Client: A loop tyrosine sits among the contact residues of my target, a ferredoxin from Actinomycetes, and an antibody Fv is modelled against it.

The target is: MRPHVDPTRCRGYGVCHEIADRHFATDDWGLAWATNGPSYSADRTAVDAAIAACPFDAIRWIDTADQDRNRSD

The starting Fv is: VH: EVQLVESGGGLVQPKGSLKLSCAASGFTFSSYAMNWVRQAPGKGLEWVARILKKSNSYATYYADSVKDRFTISRDDSQSMLYLQMNNLKTEDTAMYYCVRRPLIYVSGRYVFYLDYWGQGTLVTVSA VL: DIQMTQSTSSLSASLGDRVTISCRASQDIYDFLNWYQQKPDGTVKVLIYYTSNLQSGVPSRFSGSGSGTDYSLTISNLEQEDIATYFCQQSMRVRTTFGGGTKLEIK

Computed backbone of the complex, before any changes:
């Protein structure tokens, strides 16, 4: 399971980065993406806090198989 | 008591440089994101730059009007915020405010706002 | 960037009046809207955050309301110390923006 930021929902609020720095990054506009930290099980608390904090419901857990299927780069 | 004291303003020629400082006291400086906000004479407020905490890798953000010319930085050990301003233009003439930004939880949301402002330091860019 | 518009740049009112200052965003800002007061000497302080939450130490005669793109600050029972310029600010985007300000004067 890995975190994923839905680019159609993210509006550049930036709170996910401030709460879970090791798992999310933002561009100059505050639009976010998941940086995939070194361990998902050890960092679940931080990611769950960022999911709860996002006012636009842009962040979710996705299956590793779904992540591989959806990856474009 | 929370205090933010800006310094380093003055008269400078176009294409010149100036470094602003802000001395913070009365709170744990390292626990807050910090901003510069400016106001041109007779005009409104304009956000300039933000720097986040160490736990956010000191990430920085800039307004388009100052990007690549201004650099925000902080020294948590000295409780100091800085703004390095290069290639100054006449439109950079303004009062520059040092501003604290908390992140708080209210009404089921994490929110941002600018809770404490310094008195400002005046930068005048003229030939 | 999100444009913030305060259509009234200057407003005159009498002591004791109820005054409403309007602010409009160029797009929905989901209640991430703050209000600031700048006194004539240049001193700035926050009044209201997240549309309607009163900052500690701010008199209860100040209140905020709105949603979507339309927000307002209301001052009930206007006092002499309320002579100031009032700014709205969207904080939905990392690139925060302010309205142009509304200068309040006492007649």
């Amino acid at each position: 399971m890995r975190p994923h930021v839905d680019p159609t929902r993210c509006r550049g609020y930036g709170v996910c980065h401030e709460i879970a720095d090791r798992h999310f990054a933002t561009d100059d506009w505050g639009l976010a993406w998941a940086t995939n930290g070194p361990s998902y099980s050890a960092d679940r608390t931080a990611v769950d806090a960022a999911i709860a904090a996002c006012p636009f419901d842009a962040i979710r857990w996705i299956d590793t198989a779904d992540q591989d299927r959806n990856r474009s780069d | 008591e929370v205090q933010l004291v800006e310094s380093g303003g003055g008269l400078v020629q176009p294409k010149g440089s100036l470094k602003l400082s802000c001395a913070a006291s009365g709170f744990t400086f390292s626990s807050y994101a910090m901003n510069w906000v400016r106001q041109a004479p007779g005009k409104g407020l304009e956000w300039v730059a933000r720097i986040l905490k160490k736990s956010n890798s000191y990430a920085t953000y800039y307004a388009d009007s100052v990007k690549d010319r201004f650099t925000i930085s902080r020294d948590d050990s000295q409780s100091m915020l800085y703004l390095q301003m290069n290639n100054l233009k006449t439109e950079d003439t303004a009062m520059y405010y040092c501003v604290r930004r908390p992140l708080i939880y209210v009404s089921g949301r994490y929110v941002f706002y600018l809770d404490y402002w310094g008195q400002g330091t005046l930068v005048t860019v003229s030939a | 960037d999100i444009q913030m518009t305060q259509s009234t740049s200057s407003l005159s009112a009498s002591l004791g009046d109820r005054v409403t200052i309007s602010c409009r965003a160029s797009q929905d800002i989901y209640d991430f809207l703050n209000w600031y007061q700048q006194k004539p000497d240049g001193t700035v302080k926050v009044l209201i955050y997240y549309t309607s939450n009163l900052q500690s130490g701010v008199p209860s005669r100040f209140s905020g309301s709105g949603s979507g793109t339309d927000y307002s600050l209301t001052i009930s029972n206007l006092e002499q110390e309320d002579i100031a310029t009032y700014f709205c600010q969207q904080s939905m985007r990392v690139r925060t923006t302010f309205g142009g300000g509304t200068k309040l004067e006492i007649k």

Consultant: That is Y13, numbering sequentially along each chain. Beside it, a helix presents V15, E18 and I19, while loops supply D21, D28, W29, P55 and F56. All structures and binding effects here are computed estimates that only experiments could confirm. Each candidate is built on and compared with the incumbent, the best design so far.

Client: Heavy F112, in CDR-H3, packs against target Y13, V15 and E18. Does F112Y push affinity up or down?

Consultant: Neither, by prediction, so the incumbent stays. The tyrosine keeps that packing and adds hydrogen bonds to E18 and the backbone of Y13 and V15. Perhaps they only repay the cost of stripping water from the hydroxyl.

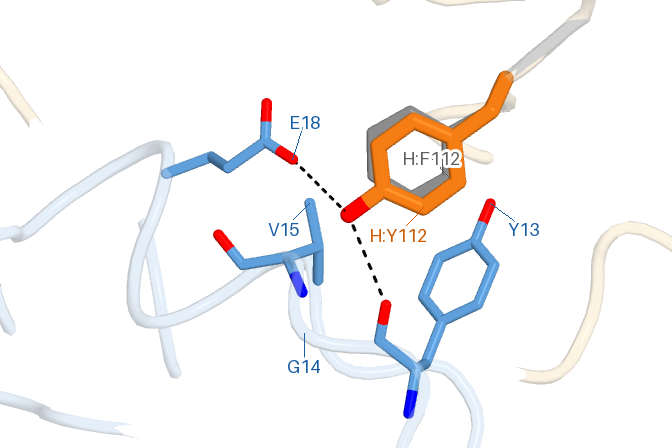
Heavy F112Y beside target Y13, G14, V15 and E18, with the old side chain gray, the new one orange and the target's residues blue. Each close-up shows one of several predicted models, with close polar atoms joined by dashes; some don't hold up in repeat predictions, and the text doesn't count them.

Client: Heavy R101, also in CDR-H3, forms a salt bridge with target E18. Evaluate R101S: better binder, worse or equivalent?

Consultant: A far worse binder, the prediction says, with no reliable placement on the target. Serine is short and neutral, so it probably leaves E18 without its countercharge.

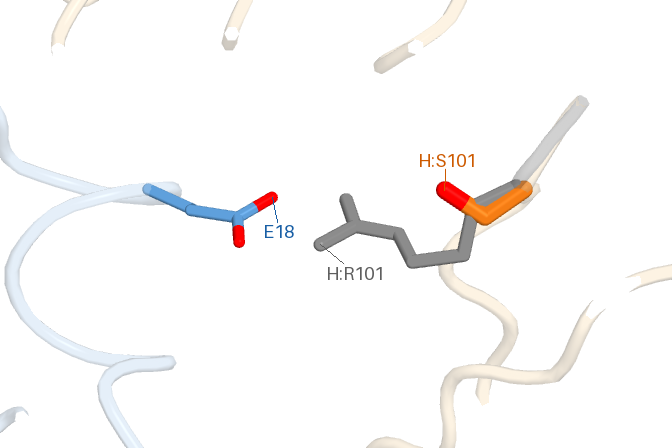
Heavy R101S, overlaid on the earlier pose, near target E18.

Client: Light R93, in CDR-L3, hydrogen-bonds to the backbone of target R11. Would R93N hurt binding?

Consultant: No, it should help, and this candidate becomes the incumbent. The asparagine rests against target G12 instead. Removing a positive charge near R11 may be worth more than the lost bond.

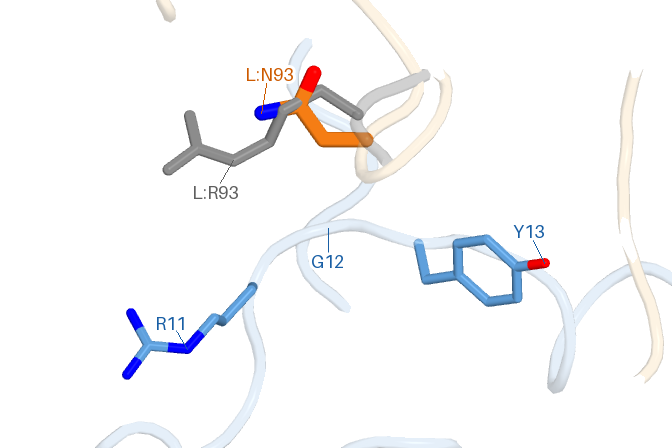
Light R93N with target R11, G12 and Y13.

Client: In CDR-H2, heavy S55 grazes target D21, and heavy N56 contacts E18 and bonds to the backbone of H17 and E18. Are S55H and N56G, together with heavy F112Y, favourable?

Consultant: Yes, predicted favourable, and all three carry forward. Heavy H55 bonds to the target's I19 backbone, G56 to H17 through its own backbone, and Y112 repeats its earlier contacts. The unchanged heavy S57 gains hydrogen bonds to D21. Glycine may let the loop settle closer. Since F112Y alone is neutral, I suspect the CDR-H2 pair, but neither member is isolated.

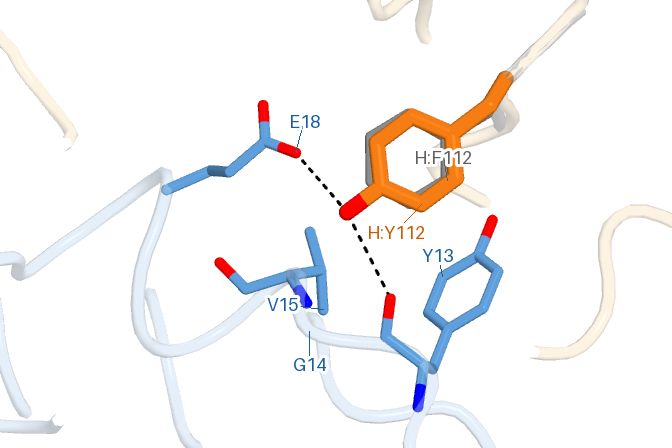
Heavy F112Y with target Y13, G14, V15 and E18.

Client: Heavy S57 now holds target D21 through both backbone and side chain. Which way does S57R move affinity?

Consultant: Down, in the model. The arginine touches D21 and bonds to its backbone, but forms no salt bridge and approaches target R22. Heavy Y112 also loses its bond to Y13, and light V94 its contact with W29. Charge repulsion and the loss of serine's compact fit are plausible causes.

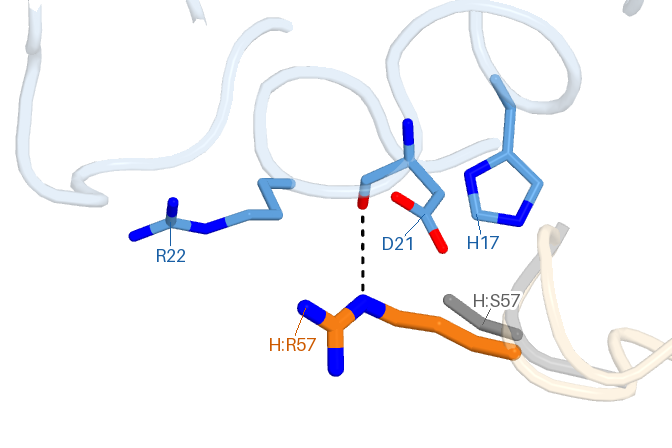
Heavy S57R among target H17, D21 and R22.

Client: Heavy A59 skims target H17, heavy R109 lies against P55, and light R95 against W29. How do you rate A59D, R109W and R95Y together?

Consultant: Much worse, as predicted binders go. No dependable pose emerges, so there are no new contacts to read, and I can't divide the blame among the edits.

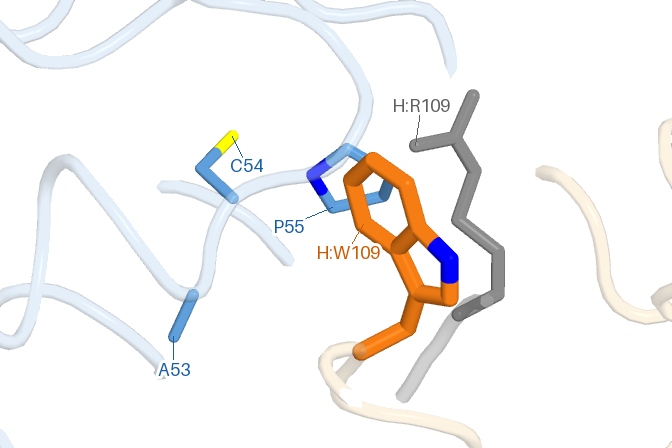
Heavy R109W near target A53, C54 and P55.

Client: Would light R95F alone hurt, replacing the CDR-L3 arginine that rests on target W29?

Consultant: Yes, it's predicted to hurt badly, leaving the docking uncertain. An arginine can lay its positive charge against a tryptophan ring, and the acidic D27 and D28 are close by. Phenylalanine presumably can't replace that attraction.

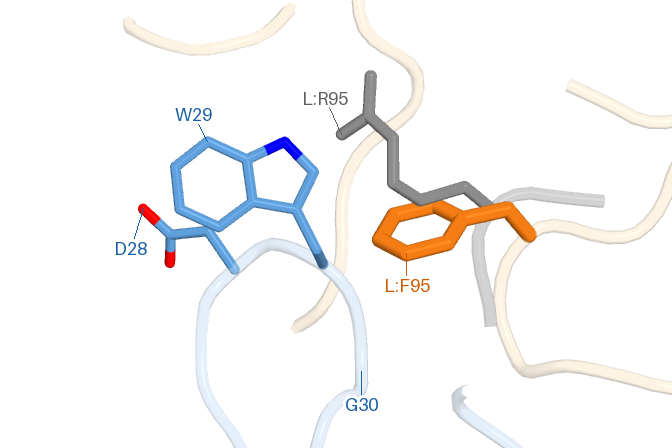
Light R95F with target D28, W29 and G30.

Client: Is light R95W, a larger ring for that same contact with W29, favourable?

Consultant: No, strongly unfavourable by prediction, again without a trustworthy pose. More aromatic surface apparently doesn't substitute for arginine's charge and flexibility.

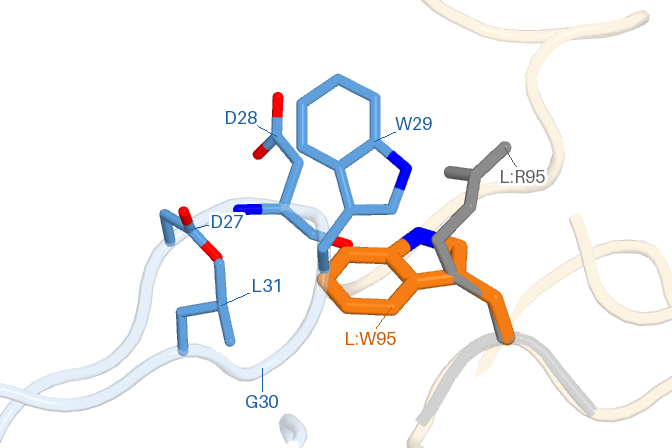
Light R95W, overlaid on the earlier pose, near target D27, D28, W29, G30 and L31.

Client: Light S91, in CDR-L3, only brushes target Y13. Does S91R raise affinity or lower it?

Consultant: It's expected to raise it, making this the incumbent. The arginine bonds to the Y13 backbone, and light M92 gains contact with target R11, although heavy Y112 gives up its own bond to Y13. The longer side chain probably reaches a partner that serine can't.

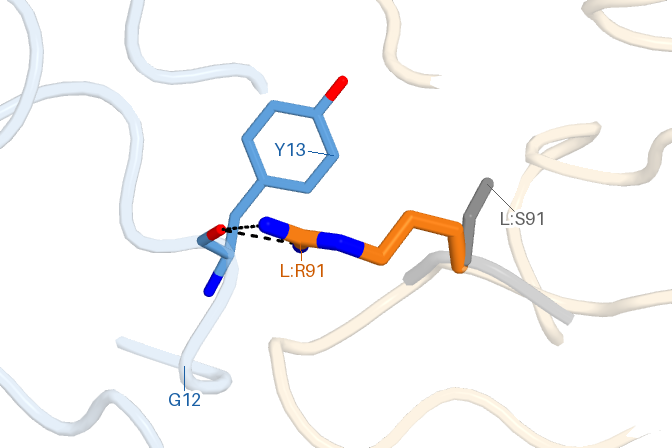
Light S91R beside target G12 and Y13.

Client: Light F32, in CDR-L1, sits against target Y13 and P55. Is F32W better, worse or equivalent?

Consultant: Far worse, computationally. Tryptophan touches the same residues, but heavy R109 loses P55 and heavy Y112 stops packing against E18. The bigger ring may disturb the fit of CDR-H3.

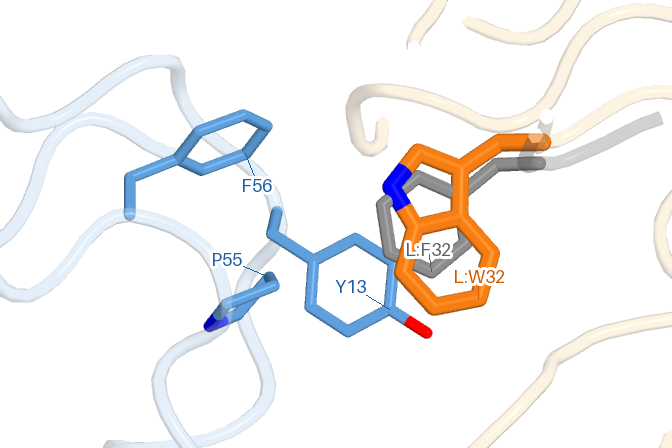
Light F32W with target Y13, P55 and F56.

Client: Nearby, light Y30 hydrogen-bonds to target R11 and leans on R11 and F56. Would Y30R weaken binding?

Consultant: Yes, the predicted loss is large. The arginine keeps F56 and bonds to the P55 backbone, but abandons R11. A neutral ring with a hydroxyl likely suits that positive neighbour better than another positive charge does.

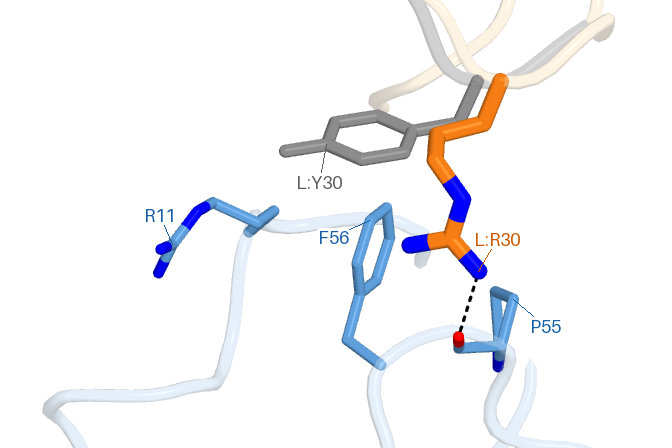
Light Y30R with target R11, P55 and F56.

Client: Heavy V111, in CDR-H3, hardly reaches target Y13. Is V111L a favourable edit?

Consultant: Neutral in the prediction, so valine stays. Leucine is just as marginal a contact, suggesting that this side chain contributes little.

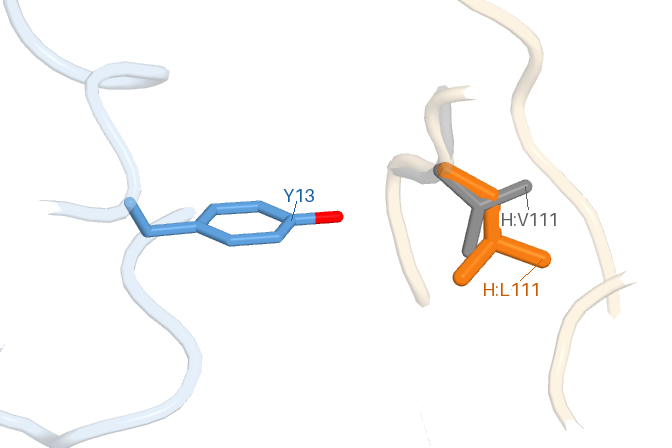
Heavy V111L near target Y13.

Client: Heavy L52 contacts target E18, the heavy G56 backbone bonds to H17 and D21, and heavy S57 bonds to D21. Do L52M, G56S and S57Q together send affinity up or down?

Consultant: Down, by calculation. M52 keeps E18 and Q57 still bonds to D21, but the backbone bonds from positions 56 and 57 vanish. Heavy K53 gains packing on E18 while heavy Y112 loses it. The loop may need small residues to lie close, though no single edit can be blamed.

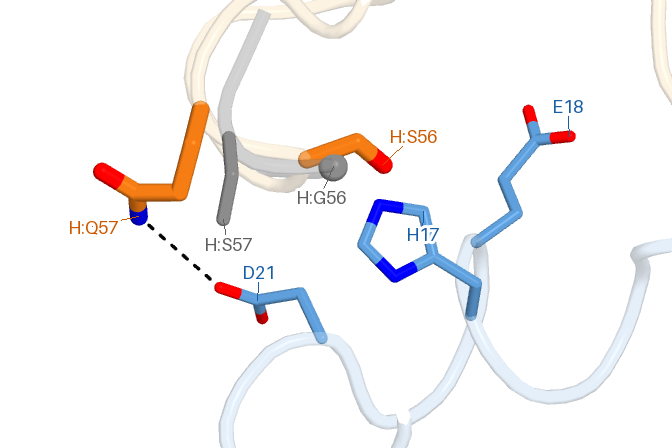
Heavy G56S and S57Q with target H17, E18 and D21.

Client: Heavy Y110 covers target V15, I19 and A53, and its backbone bonds to Y13. Heavy L52 touches E18, and heavy Y112 packs against Y13, V15 and E18, bonding to the last. What's your assessment of L52Y, Y110R and Y112H combined?

Consultant: A much poorer predicted binder, with no credible pose. Putting a charge on the hydrophobic patch under Y110 could be costly, but the other edits both alter the surroundings of E18.

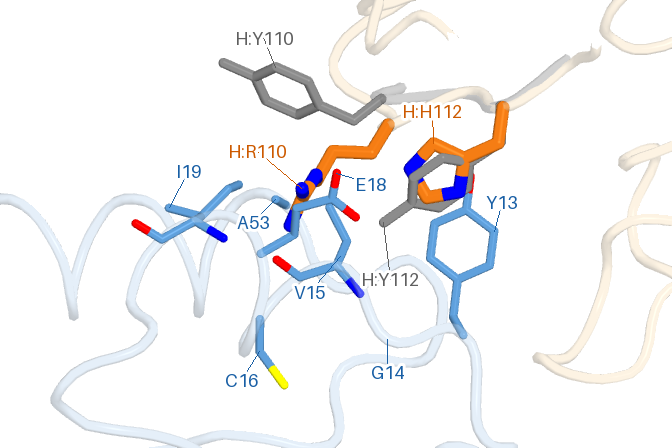
Heavy Y110R and Y112H, overlaid on the earlier pose, near target Y13, G14, V15, C16, E18, I19 and A53.

Client: Light V94 pairs backbones with target G12 and touches W29 and G30. Would V94S hurt, along with light R95E at W29 and heavy Y110R at that hydrophobic patch?

Consultant: Yes, severely, the prediction says, and the complex has no well-defined arrangement. Glutamate reverses the charge beside an acidic loop, while the other edits remove nonpolar surface. Any of these could contribute.

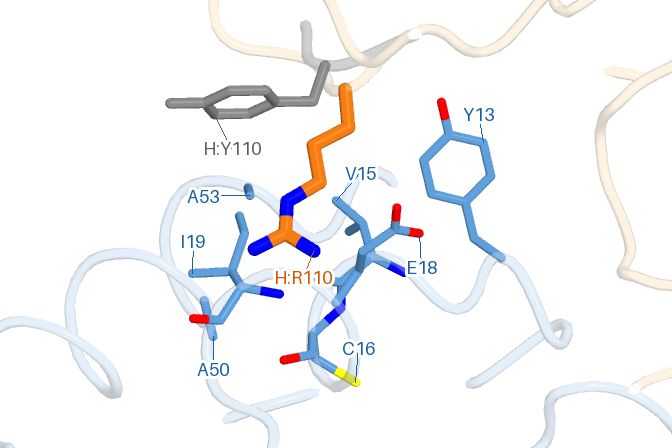
Heavy Y110R, overlaid on the earlier pose, near target Y13, V15, C16, E18, I19, A50 and A53.

Client: Heavy L103 grazes target V15 and E18, heavy Y110 spans V15, I19 and A53, and light N93 touches G12. Are L103G, Y110N and N93W favourable as a set?

Consultant: No, they're computed to be very unfavourable. G103 has no lasting contact. N110 keeps V15 and the backbone bond to Y13 but loses I19 and A53, and heavy Y112 loses V15 and its bond to E18. Light W93 adds W29, and light R91 gains a salt bridge to E18. I suspect those gains can't offset the thinner hydrophobic cover.

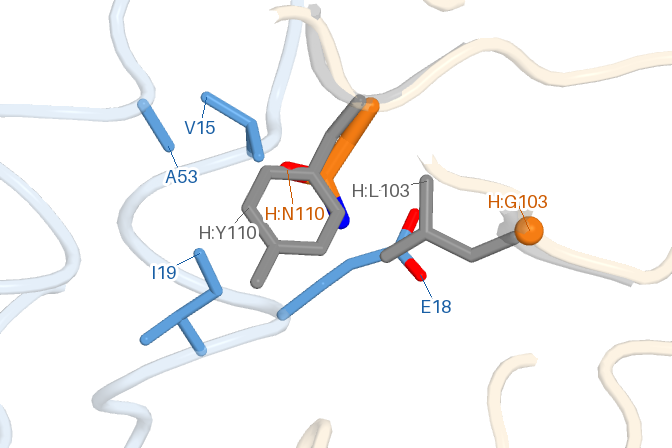
Heavy Y110N and L103G with target V15, E18, I19 and A53.

Client: Heavy K54 is at the fringe of target D21, heavy R101 pairs with E18, and heavy Y110 covers the hydrophobic patch. Where do K54H, R101K and Y110R take affinity?

Consultant: Sharply down, by prediction, with no convincing pose. Lysine retains the charge at 101, but because Y110R appears in other poor candidates, we can't tell whether lysine alone would serve.

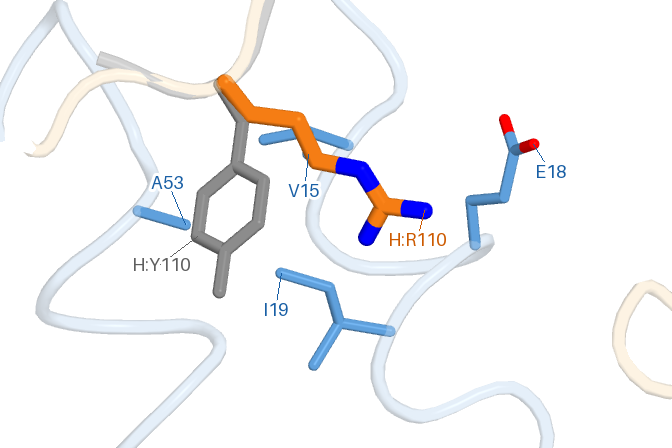
Heavy Y110R, overlaid on the earlier pose, near target V15, E18, I19 and A53.

Client: Light R95 still rests on target W29. Does R95D give a better, worse or equivalent binder?

Consultant: A far worse one in the model. Aspartate makes no stable contact, and the damage spreads: heavy K67 loses its salt bridge to D28, light N93 leaves G12, and light V94 leaves W29. Repulsion from the acidic loop is plausible, though the aromatic edits suggest that losing arginine is itself costly.

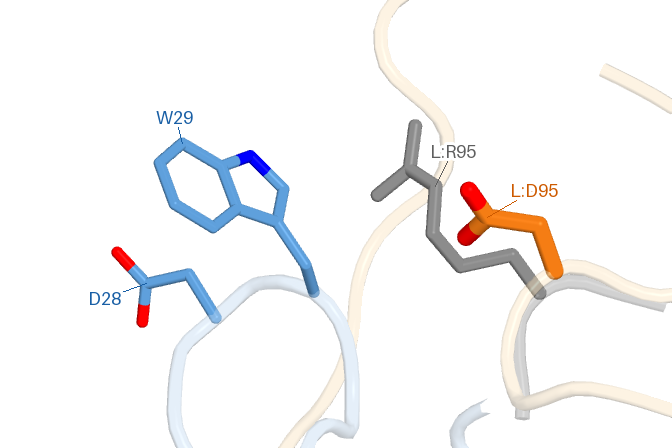
Light R95D near target D28 and W29.

Client: Which design is best overall?

Consultant: The incumbent, carrying heavy S55H, N56G and F112Y with light S91R and R93N. It has a confidently modelled interface and is predicted to bind far better than the start.

Its sequence is: VH: EVQLVESGGGLVQPKGSLKLSCAASGFTFSSYAMNWVRQAPGKGLEWVARILKKHGSYATYYADSVKDRFTISRDDSQSMLYLQMNNLKTEDTAMYYCVRRPLIYVSGRYVYYLDYWGQGTLVTVSA VL: DIQMTQSTSSLSASLGDRVTISCRASQDIYDFLNWYQQKPDGTVKVLIYYTSNLQSGVPSRFSGSGSGTDYSLTISNLEQEDIATYFCQQRMNVRTTFGGGTKLEIK

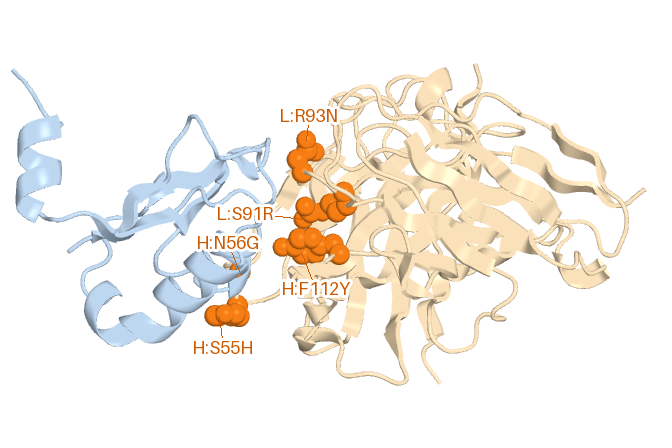
The whole final complex, with the target pale blue, the binder pale orange and side chains that differ from the start as orange spheres.

Client: So what does this target want from a binder?

Consultant: The predictions favour arginine at heavy 101 for target E18 and at light 95 for W29, with framework heavy Y61 and K67 meeting T26 and D28. Around target Y13, they favour phenylalanine at light 32, tyrosine or phenylalanine at heavy 112, and arginine at light 91 to reach the backbone. Near target R11, they prefer neutral residues: tyrosine at light 30 and asparagine at light 93.

Tyrosine at heavy 110 appears to suit V15, I19 and A53, and heavy H55, G56 and S57 fit the helix end and D21, though the evidence for 55, 56 and 110 comes only from combined edits. Avoid positive charge beside target R11 or R22, a larger ring at light 32, a short neutral residue at heavy 101, and aromatic or acidic replacements at light 95.